Researcher: The target is cytochrome b5 from Branchiostoma.

Target sequence: MGEQKKEQPDLKQFSQEEVDKHTTGTSAWIVIHDKVYDVTKFLEEHPGGEEVLLEQSGKDGTEAFEDVGHSEDARELMENYLIGELRDEDKAANKYPEKRDMWKSSGNGSTRCTLQ

Starting minibinder sequence: SEIEELRRDIAYTAEMAERTRRELRRAERRGASEEEIRRIKARLAMYYIDLPLLKIELERVLRAQQ

Modelled complex:
Amino acid sequence: MGEQKKEQPDLKQFSQEEVDKHTTGTSAWIVIHDKVYDVTKFLEEHPGGEEVLLEQSGKDGTEAFEDVGHSEDARELMENYLIGELRDEDKAANKYPEKRDMWKSSGNGSTRCTLQ
Amino acid sequence: SEIEELRRDIAYTAEMAERTRRELRRAERRGASEEEIRRIKARLAMYYIDLPLLKIELERVLRAQQ
């Protein structure tokens, strides 16, 4: 409630719960690198493609996106379908149960590490 | 040229989609785990996004040069 917003354009924020509602033939969203993309128009572009796209909808496709190695042009064009991002508490970095880095020590048997 | 690069990218992406479809069918026939099937399907979905994106851009570039 008390956070100040900067005067710069920000992406619309979605909860994961809201993203989960968009898994149908009339509205399909996918998450890549914590950003939300509307892929609804691609559902009918290929026979059989609708099923695989709907199965991916509502889910994080980051691993698969990186595995296929999108061309620079495809990556730029994908931005035309960006509609927002996950809110901070739902982003991948904030979902991990571990809250700290590995303990670090110098070569001198150092004292307690602080969280970094 | 830009047109030749886009045509190459489209052809490559279409070929990779077909290889991934065959990979999926083989995995299904041998009874692969649900997780393996899911990963193959996720890759296939990404190719099915890329193809129309690249085709739309090719049409845009062709029209701009005509």

Modeller: The structures and binding effects described here, however plausible, are predictions and not measurements.

Researcher: The first step is P52A, in the binder's second helix. What happens?

Modeller: The modelled interface improves, and this becomes the running best. Alanine keeps proline's packing against target F42 and E45 and adds a backbone hydrogen bond to target H46. Binder I56 also reaches target F42, although binder I49 and L54 lose some contact. Proline lacks an amide hydrogen and strains a helix, so removing it plausibly lets the backbone settle against the target.

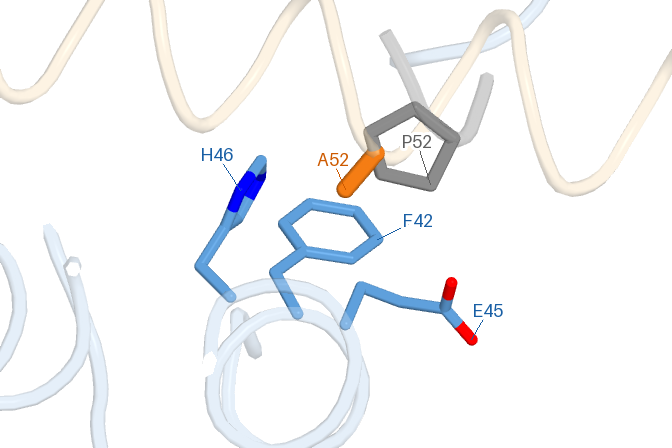
P52A beside target F42, E45 and H46, with the old side chain gray, the new one orange and target residues blue. These views use one predicted model apiece and draw its polar contacts as dashes; some don't hold up in repeat predictions, and the text doesn't count them.

Researcher: With A52 carried forward, what about K41R, A42I and R43A?

Modeller: Together they are expected to hurt badly. Binder R41 adds a salt bridge to target E51, and I42 rests against target Q56 and A64, but A43 gives up arginine's packing along target A64, D67 and V68. That loss may outweigh the gains, though no swap is isolated.

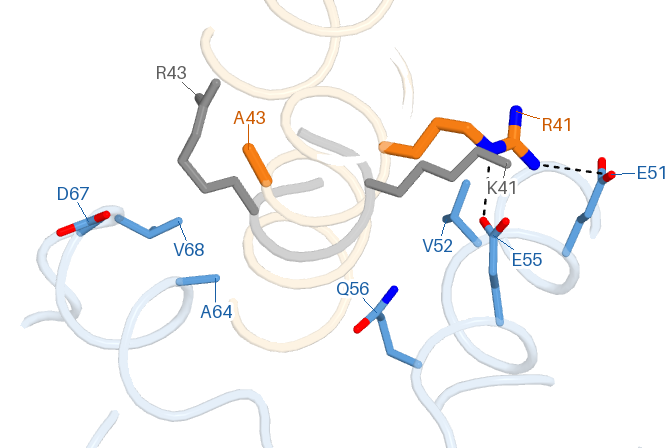
K41R and R43A with target E51, E55, A64, D67 and V68.

Researcher: And K55M alone?

Modeller: The modelled interface is essentially unchanged, so lysine stays. Either side chain only grazes target E45, which may be why removing the charge matters little.

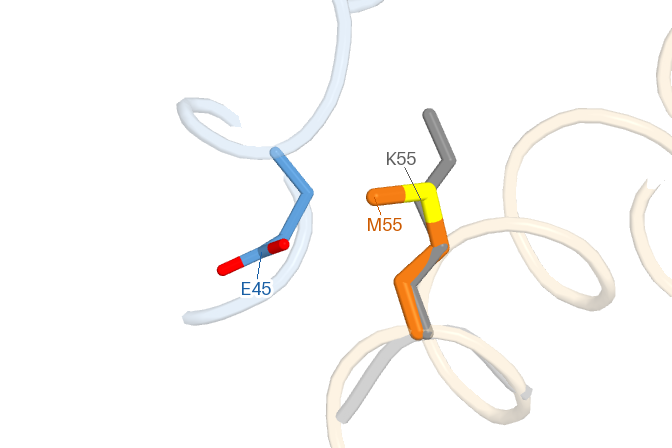
K55M near target E45.

Researcher: What does A52Y do?

Modeller: It is computed to be unfavorable. Tyrosine still meets target F42 and E45, but the backbone hydrogen bond to target H46 disappears, and binder I56 leaves target F42. The ring probably holds the helix away where alanine allows a close approach.

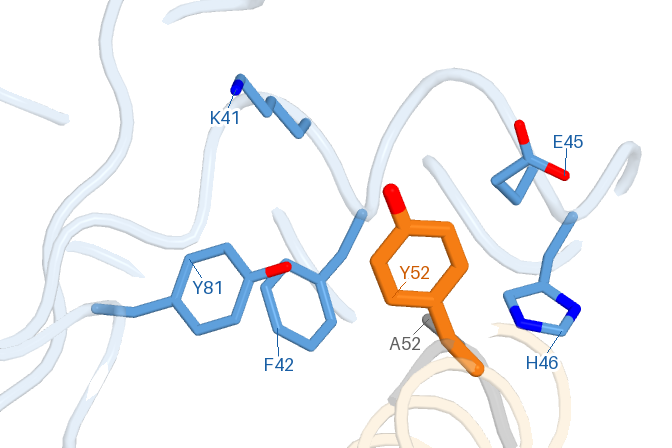
A52Y among target F42, E45 and H46.

Researcher: How does M46W fare?

Modeller: The modelled interface deteriorates. Methionine sits among target I32, G61, A64, F65 and V68. Tryptophan extends to target I30 and M78, but binder R43 loses target A64 and binder A45 loses target Q56. Even in this hydrophobic patch, extra bulk seems to displace its neighbours.

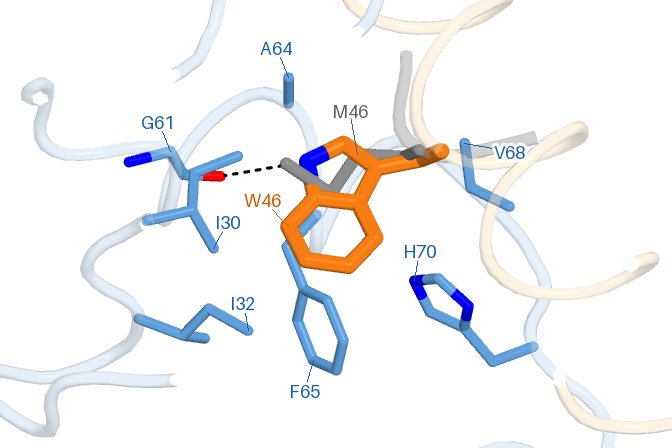
M46W with target I30, I32, A64, F65 and V68.

Researcher: Suppose R43V, A45W and I56N go in together.

Modeller: That is computed to be strongly unfavorable. Binder W45 spreads from target Q56 onto I30, V52 and L53. However, binder V43 hardly reaches the surface that arginine covers, and N56 trades packing on target F42 for a hydrogen bond to target E45. Lost packing or added bulk could be responsible.

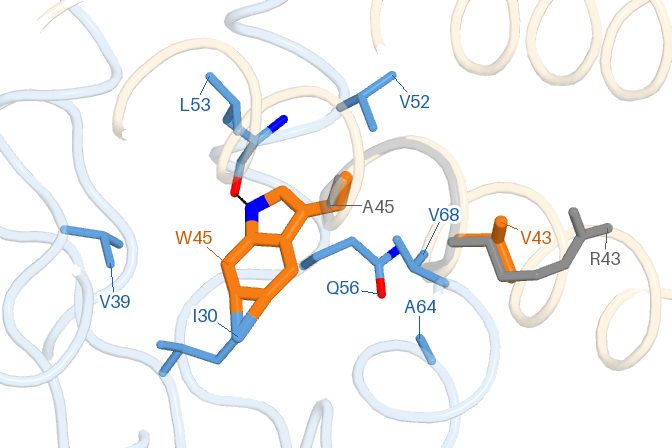
A45W and R43V with target I30, V52, L53, Q56, A64 and V68.

Researcher: What comes of I49M, A52M and I56V?

Modeller: The modelled interface deteriorates sharply. Binder M49 loses isoleucine's contact with target L53, M52 touches target H46 without the backbone hydrogen bond, and the shorter V56 no longer lies against target F42. Binder L51 also leaves target H46. All the new residues are hydrophobic, so shape appears to matter as well as chemistry.

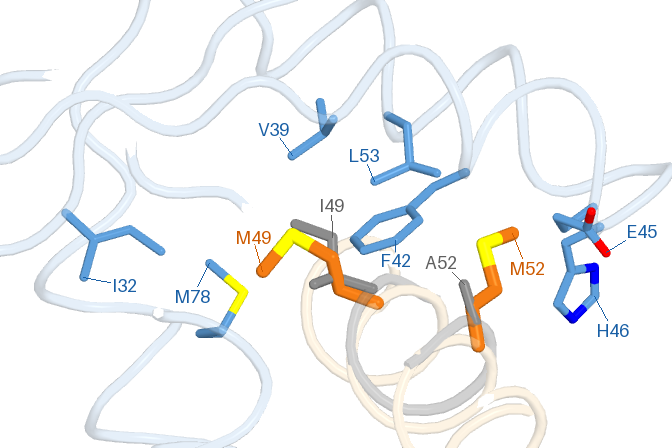
I49M and A52M with target F42, E45, H46, L53 and M78.

Researcher: And the single swap L53Y?

Modeller: It is expected to hurt. Leucine and tyrosine both nestle among target F42, L77, M78 and Y81, so the contacts don't explain it. A larger ring with a polar tip may suit this oily patch less well.

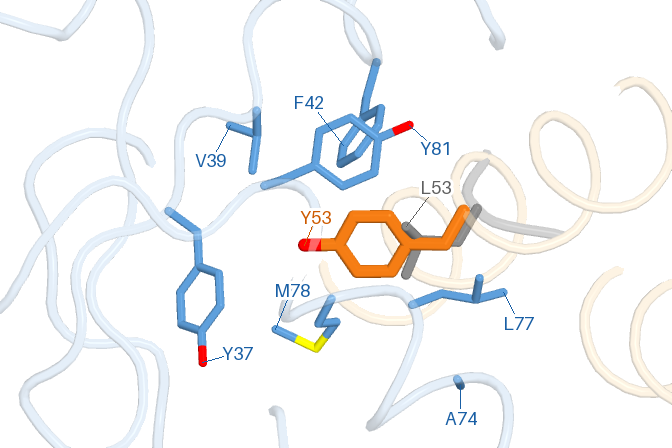
L53Y among target F42, L77, M78 and Y81.

Researcher: What about I49D?

Modeller: It is expected to hurt severely. Isoleucine lies against target F42, L53 and M78, whereas the aspartate variant cannot be placed reliably, leaving its contacts unknown. The likely cost is stripping water from a charge to bury it among nonpolar side chains.

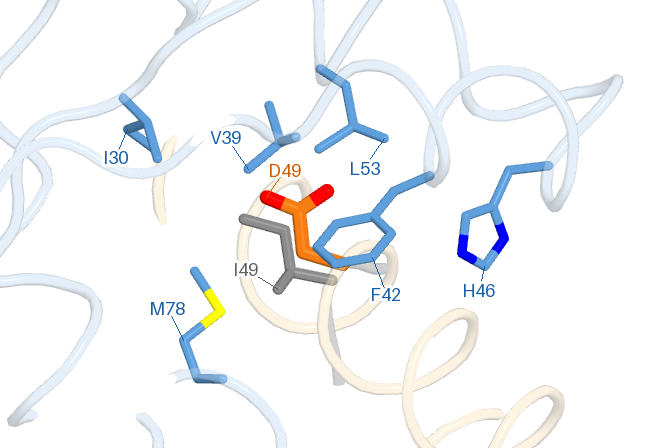
I49D laid onto the earlier design's pose, with target F42, L53 and M78.

Researcher: The next step combines A42M, Y48L and E57D.

Modeller: The combination is computed to be unfavorable. Binder M42 gains packing around target I30, Q56 and A64, and D57 stays on target L77. Binder L48 keeps the backbone hydrogen bond to target H46 but lacks tyrosine's reach to target V52 and L53. Losing that cover is one possible cause.

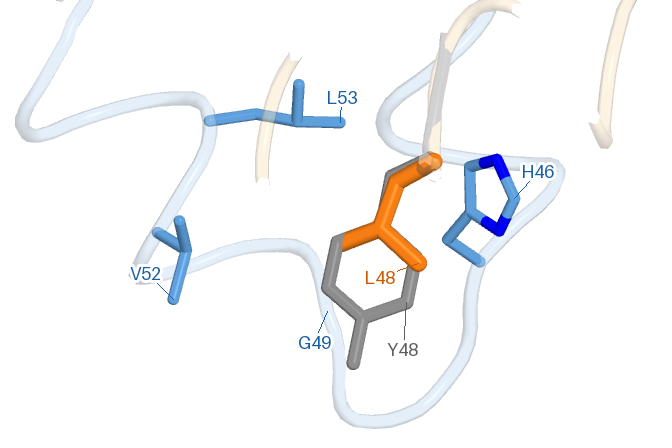
Y48L with target H46, G49, V52 and L53.

Researcher: What if M46W comes with D50Y and I56V?

Modeller: The modelled interface deteriorates greatly. Binder W46 again reaches target I30 and M78. Binder Y50 exchanges aspartate's hydrogen bond to target H70 for one to the backbone of target G69, and V56 has no lasting contact. The drop exceeds that of M46W alone, suggesting that one or both added swaps contribute.

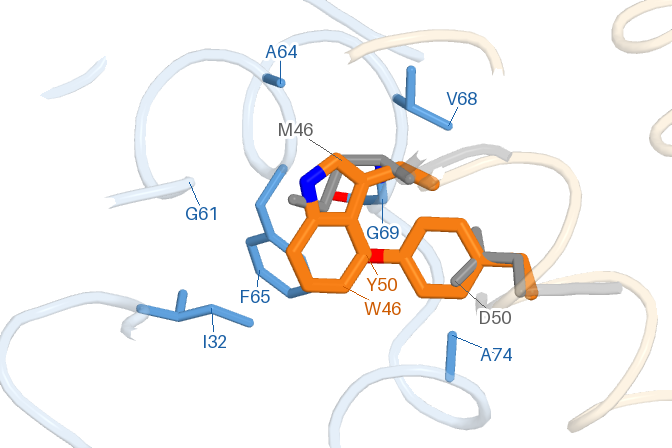
M46W and D50Y with target I32, A64, F65, G69 and A74.

Researcher: How does Y47F compare with the running best?

Modeller: It is computed to be about neutral and is not kept. Both rings lean on target V68, so the hydroxyl appears dispensable.

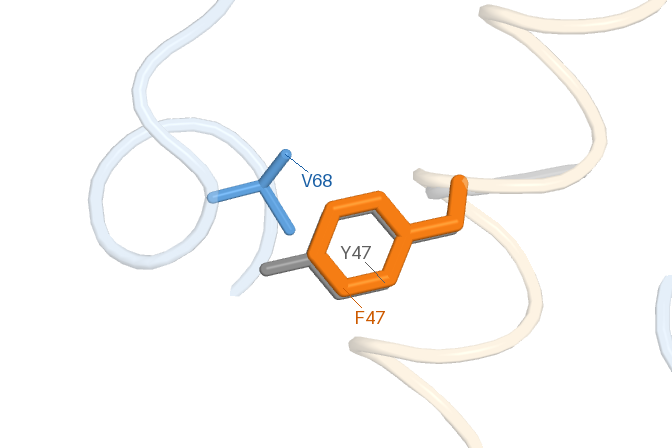
Y47F beside target V68.

Researcher: And R38Q, L44M and L53M?

Modeller: The modelled interface holds about level, and the running best stays. Binder Q38 removes a positive charge near target K59 and hydrogen-bonds to target E55, while binder E59 ends up near the similarly charged target E45. Each methionine keeps its leucine's partners: target V52 for position 44, and target F42, L77, M78 and Y81 for position 53. Flexible hydrophobic replacements seem tolerated, although effects could cancel.

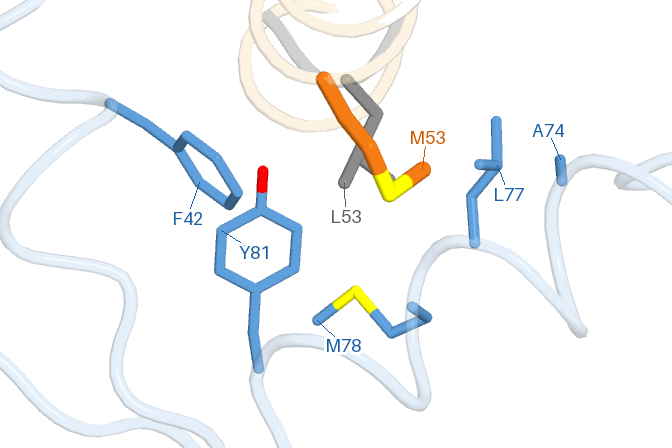
L53M among target F42, L77, M78 and Y81.

Researcher: What happens with K41T, I49Y and D50H?

Modeller: They are expected to hurt. Binder T41 loses the salt bridge to target E55, and H50 touches target H70 without aspartate's hydrogen bond. Binder Y49 gains target I30, V39 and a hydrogen bond to the backbone of target L53, but leaves M78. Any of these changes might carry the cost.

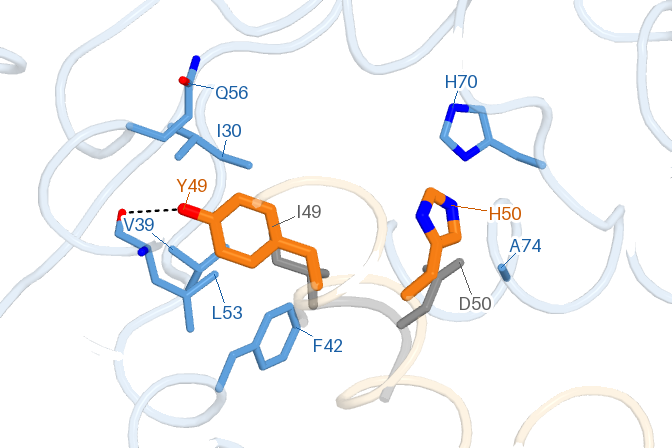
I49Y and D50H with target I30, V39, F42, L53, H70 and A74.

Researcher: What happens with E5R, M46I and E57R?

Modeller: They are expected to help, and all three join A52 in the running best. In the binder's first helix, R5 turns a repulsion with target D73 into a salt bridge, and binder L6 and D9 come to rest on target D73 and S71. The compact binder I46 keeps target A64, F65 and V68 while releasing I32 and G61. Binder R57 touches target L77 as glutamate does. Matching the target's negative charge is an appealing explanation, but the credit belongs to the set.

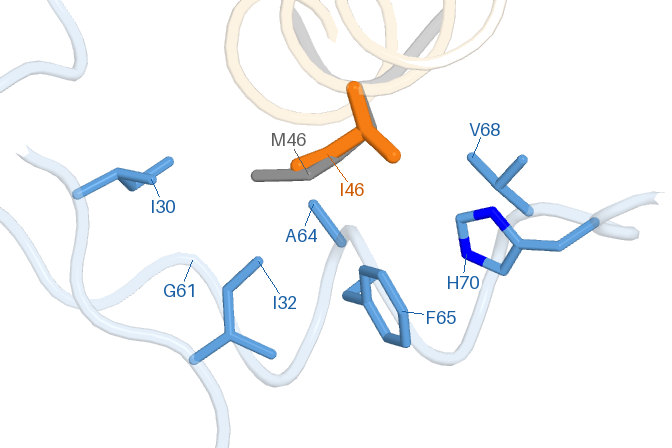
M46I with target I32, G61, A64, F65 and V68.

Researcher: From that design, what do R5E, I49M and R57E do?

Modeller: The modelled interface deteriorates. Binder E5 again faces the negative target D73, and the first helix's new contacts vanish. Binder M49 shifts from target V39 and L53 toward I32 and F65, and binder D50 loses packing on target H70. The charge reversals cannot be separated from the methionine's effect.

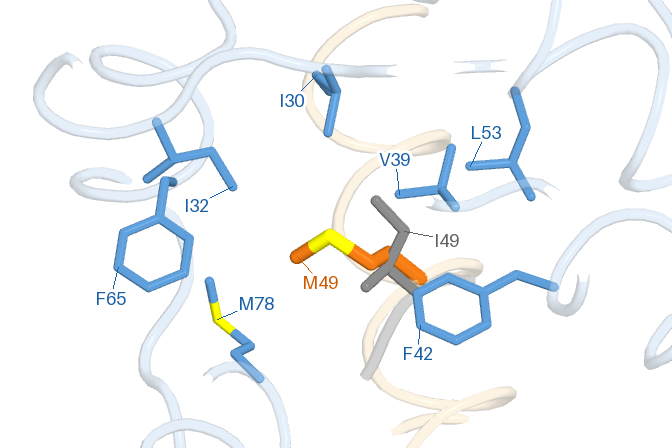
I49M with target I32, V39, F42, L53, F65 and M78.

Researcher: How about A52I, L53I and K55I?

Modeller: This step is computed to be unfavorable. Binder I53 keeps leucine's partners, but I52 lacks the backbone hydrogen bond to target H46. Binder positions 51 and 55 also lose that histidine, and I56 loses target F42. The resemblance to A52Y suggests crowding at position 52 without proving it.

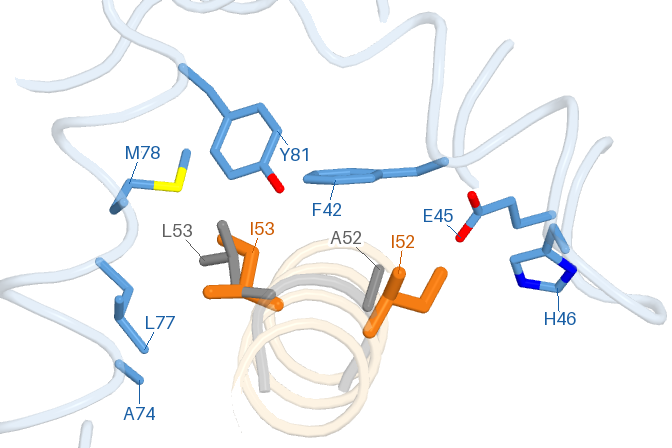
L53I and A52I with target F42, E45, H46, L77, M78 and Y81.

Researcher: And R5H, R38Y and A52H?

Modeller: They are expected to hurt a great deal. Binder Y38 gains packing on target Q56 and K59, but H5 loses the salt bridge to target D73, and binder L6, D9 and L54 lose contacts nearby. Binder H52 forfeits the backbone hydrogen bond to target H46. Disturbing both regions at once may explain the size of the drop.

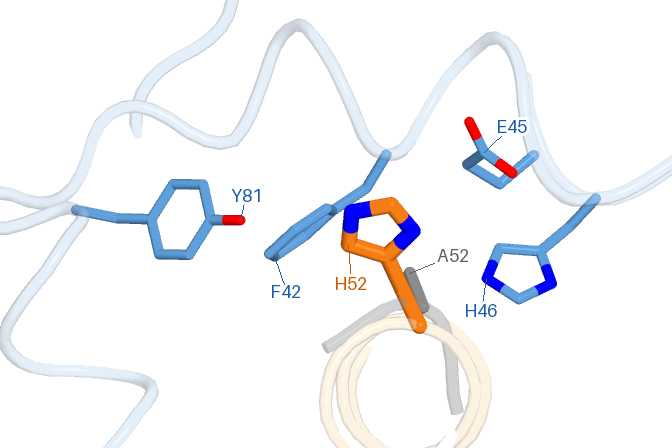
A52H with target F42, E45, H46 and Y81.

Researcher: What does I56K do?

Modeller: The modelled interface deteriorates. Lysine forms a salt bridge with target E45 but abandons isoleucine's packing on target K41 and F42. Target H46 also loses its hydrogen bond with binder A52 and its contact with binder K55. The new charge pair apparently cannot repay the lost fit.

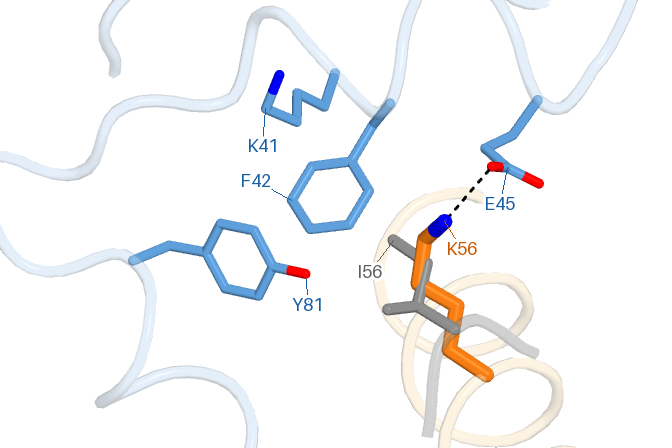
I56K with target K41, F42, E45 and Y81.

Researcher: Which design is best overall?

Modeller: The one carrying E5R, M46I, P52A and E57R. Its modelled interface improves greatly over the start and is predicted with confidence.

Final sequence: SEIERLRRDIAYTAEMAERTRRELRRAERRGASEEEIRRIKARLAIYYIDLALLKIRLERVLRAQQ

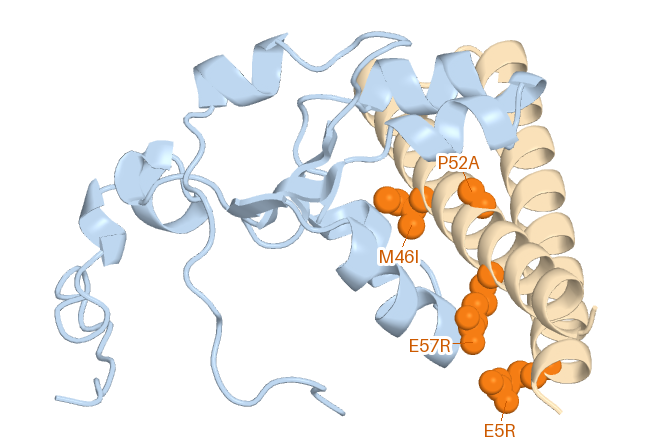
The final complex, with the target pale blue, the binder pale orange and side chains that differ from the start as orange spheres.

Researcher: So what does this target want from a binder?

Modeller: The predictions favor a helix with medium-sized hydrophobic side chains at its centre: binder I46 against target A64, F65 and V68, I49 against target F42, L53 and M78, L53 against target F42, L77, M78 and Y81, and I56 against target F42. They favor a small alanine at binder position 52, with its backbone hydrogen bond to target H46, and accept tyrosine or phenylalanine at 47.

On evidence from combined swaps only, they also favor the reach of binder R43 and Y48, and well-placed polar pairs: binder R5 with target D73, binder K41 with target E55, and binder D50 with target H70.

In the binder, they disfavor aspartate at 49, proline or bulky residues at 52, tryptophan at 46, tyrosine at 53 and lysine at 56. A new contact is not expected to help if making it displaces the close packing around it.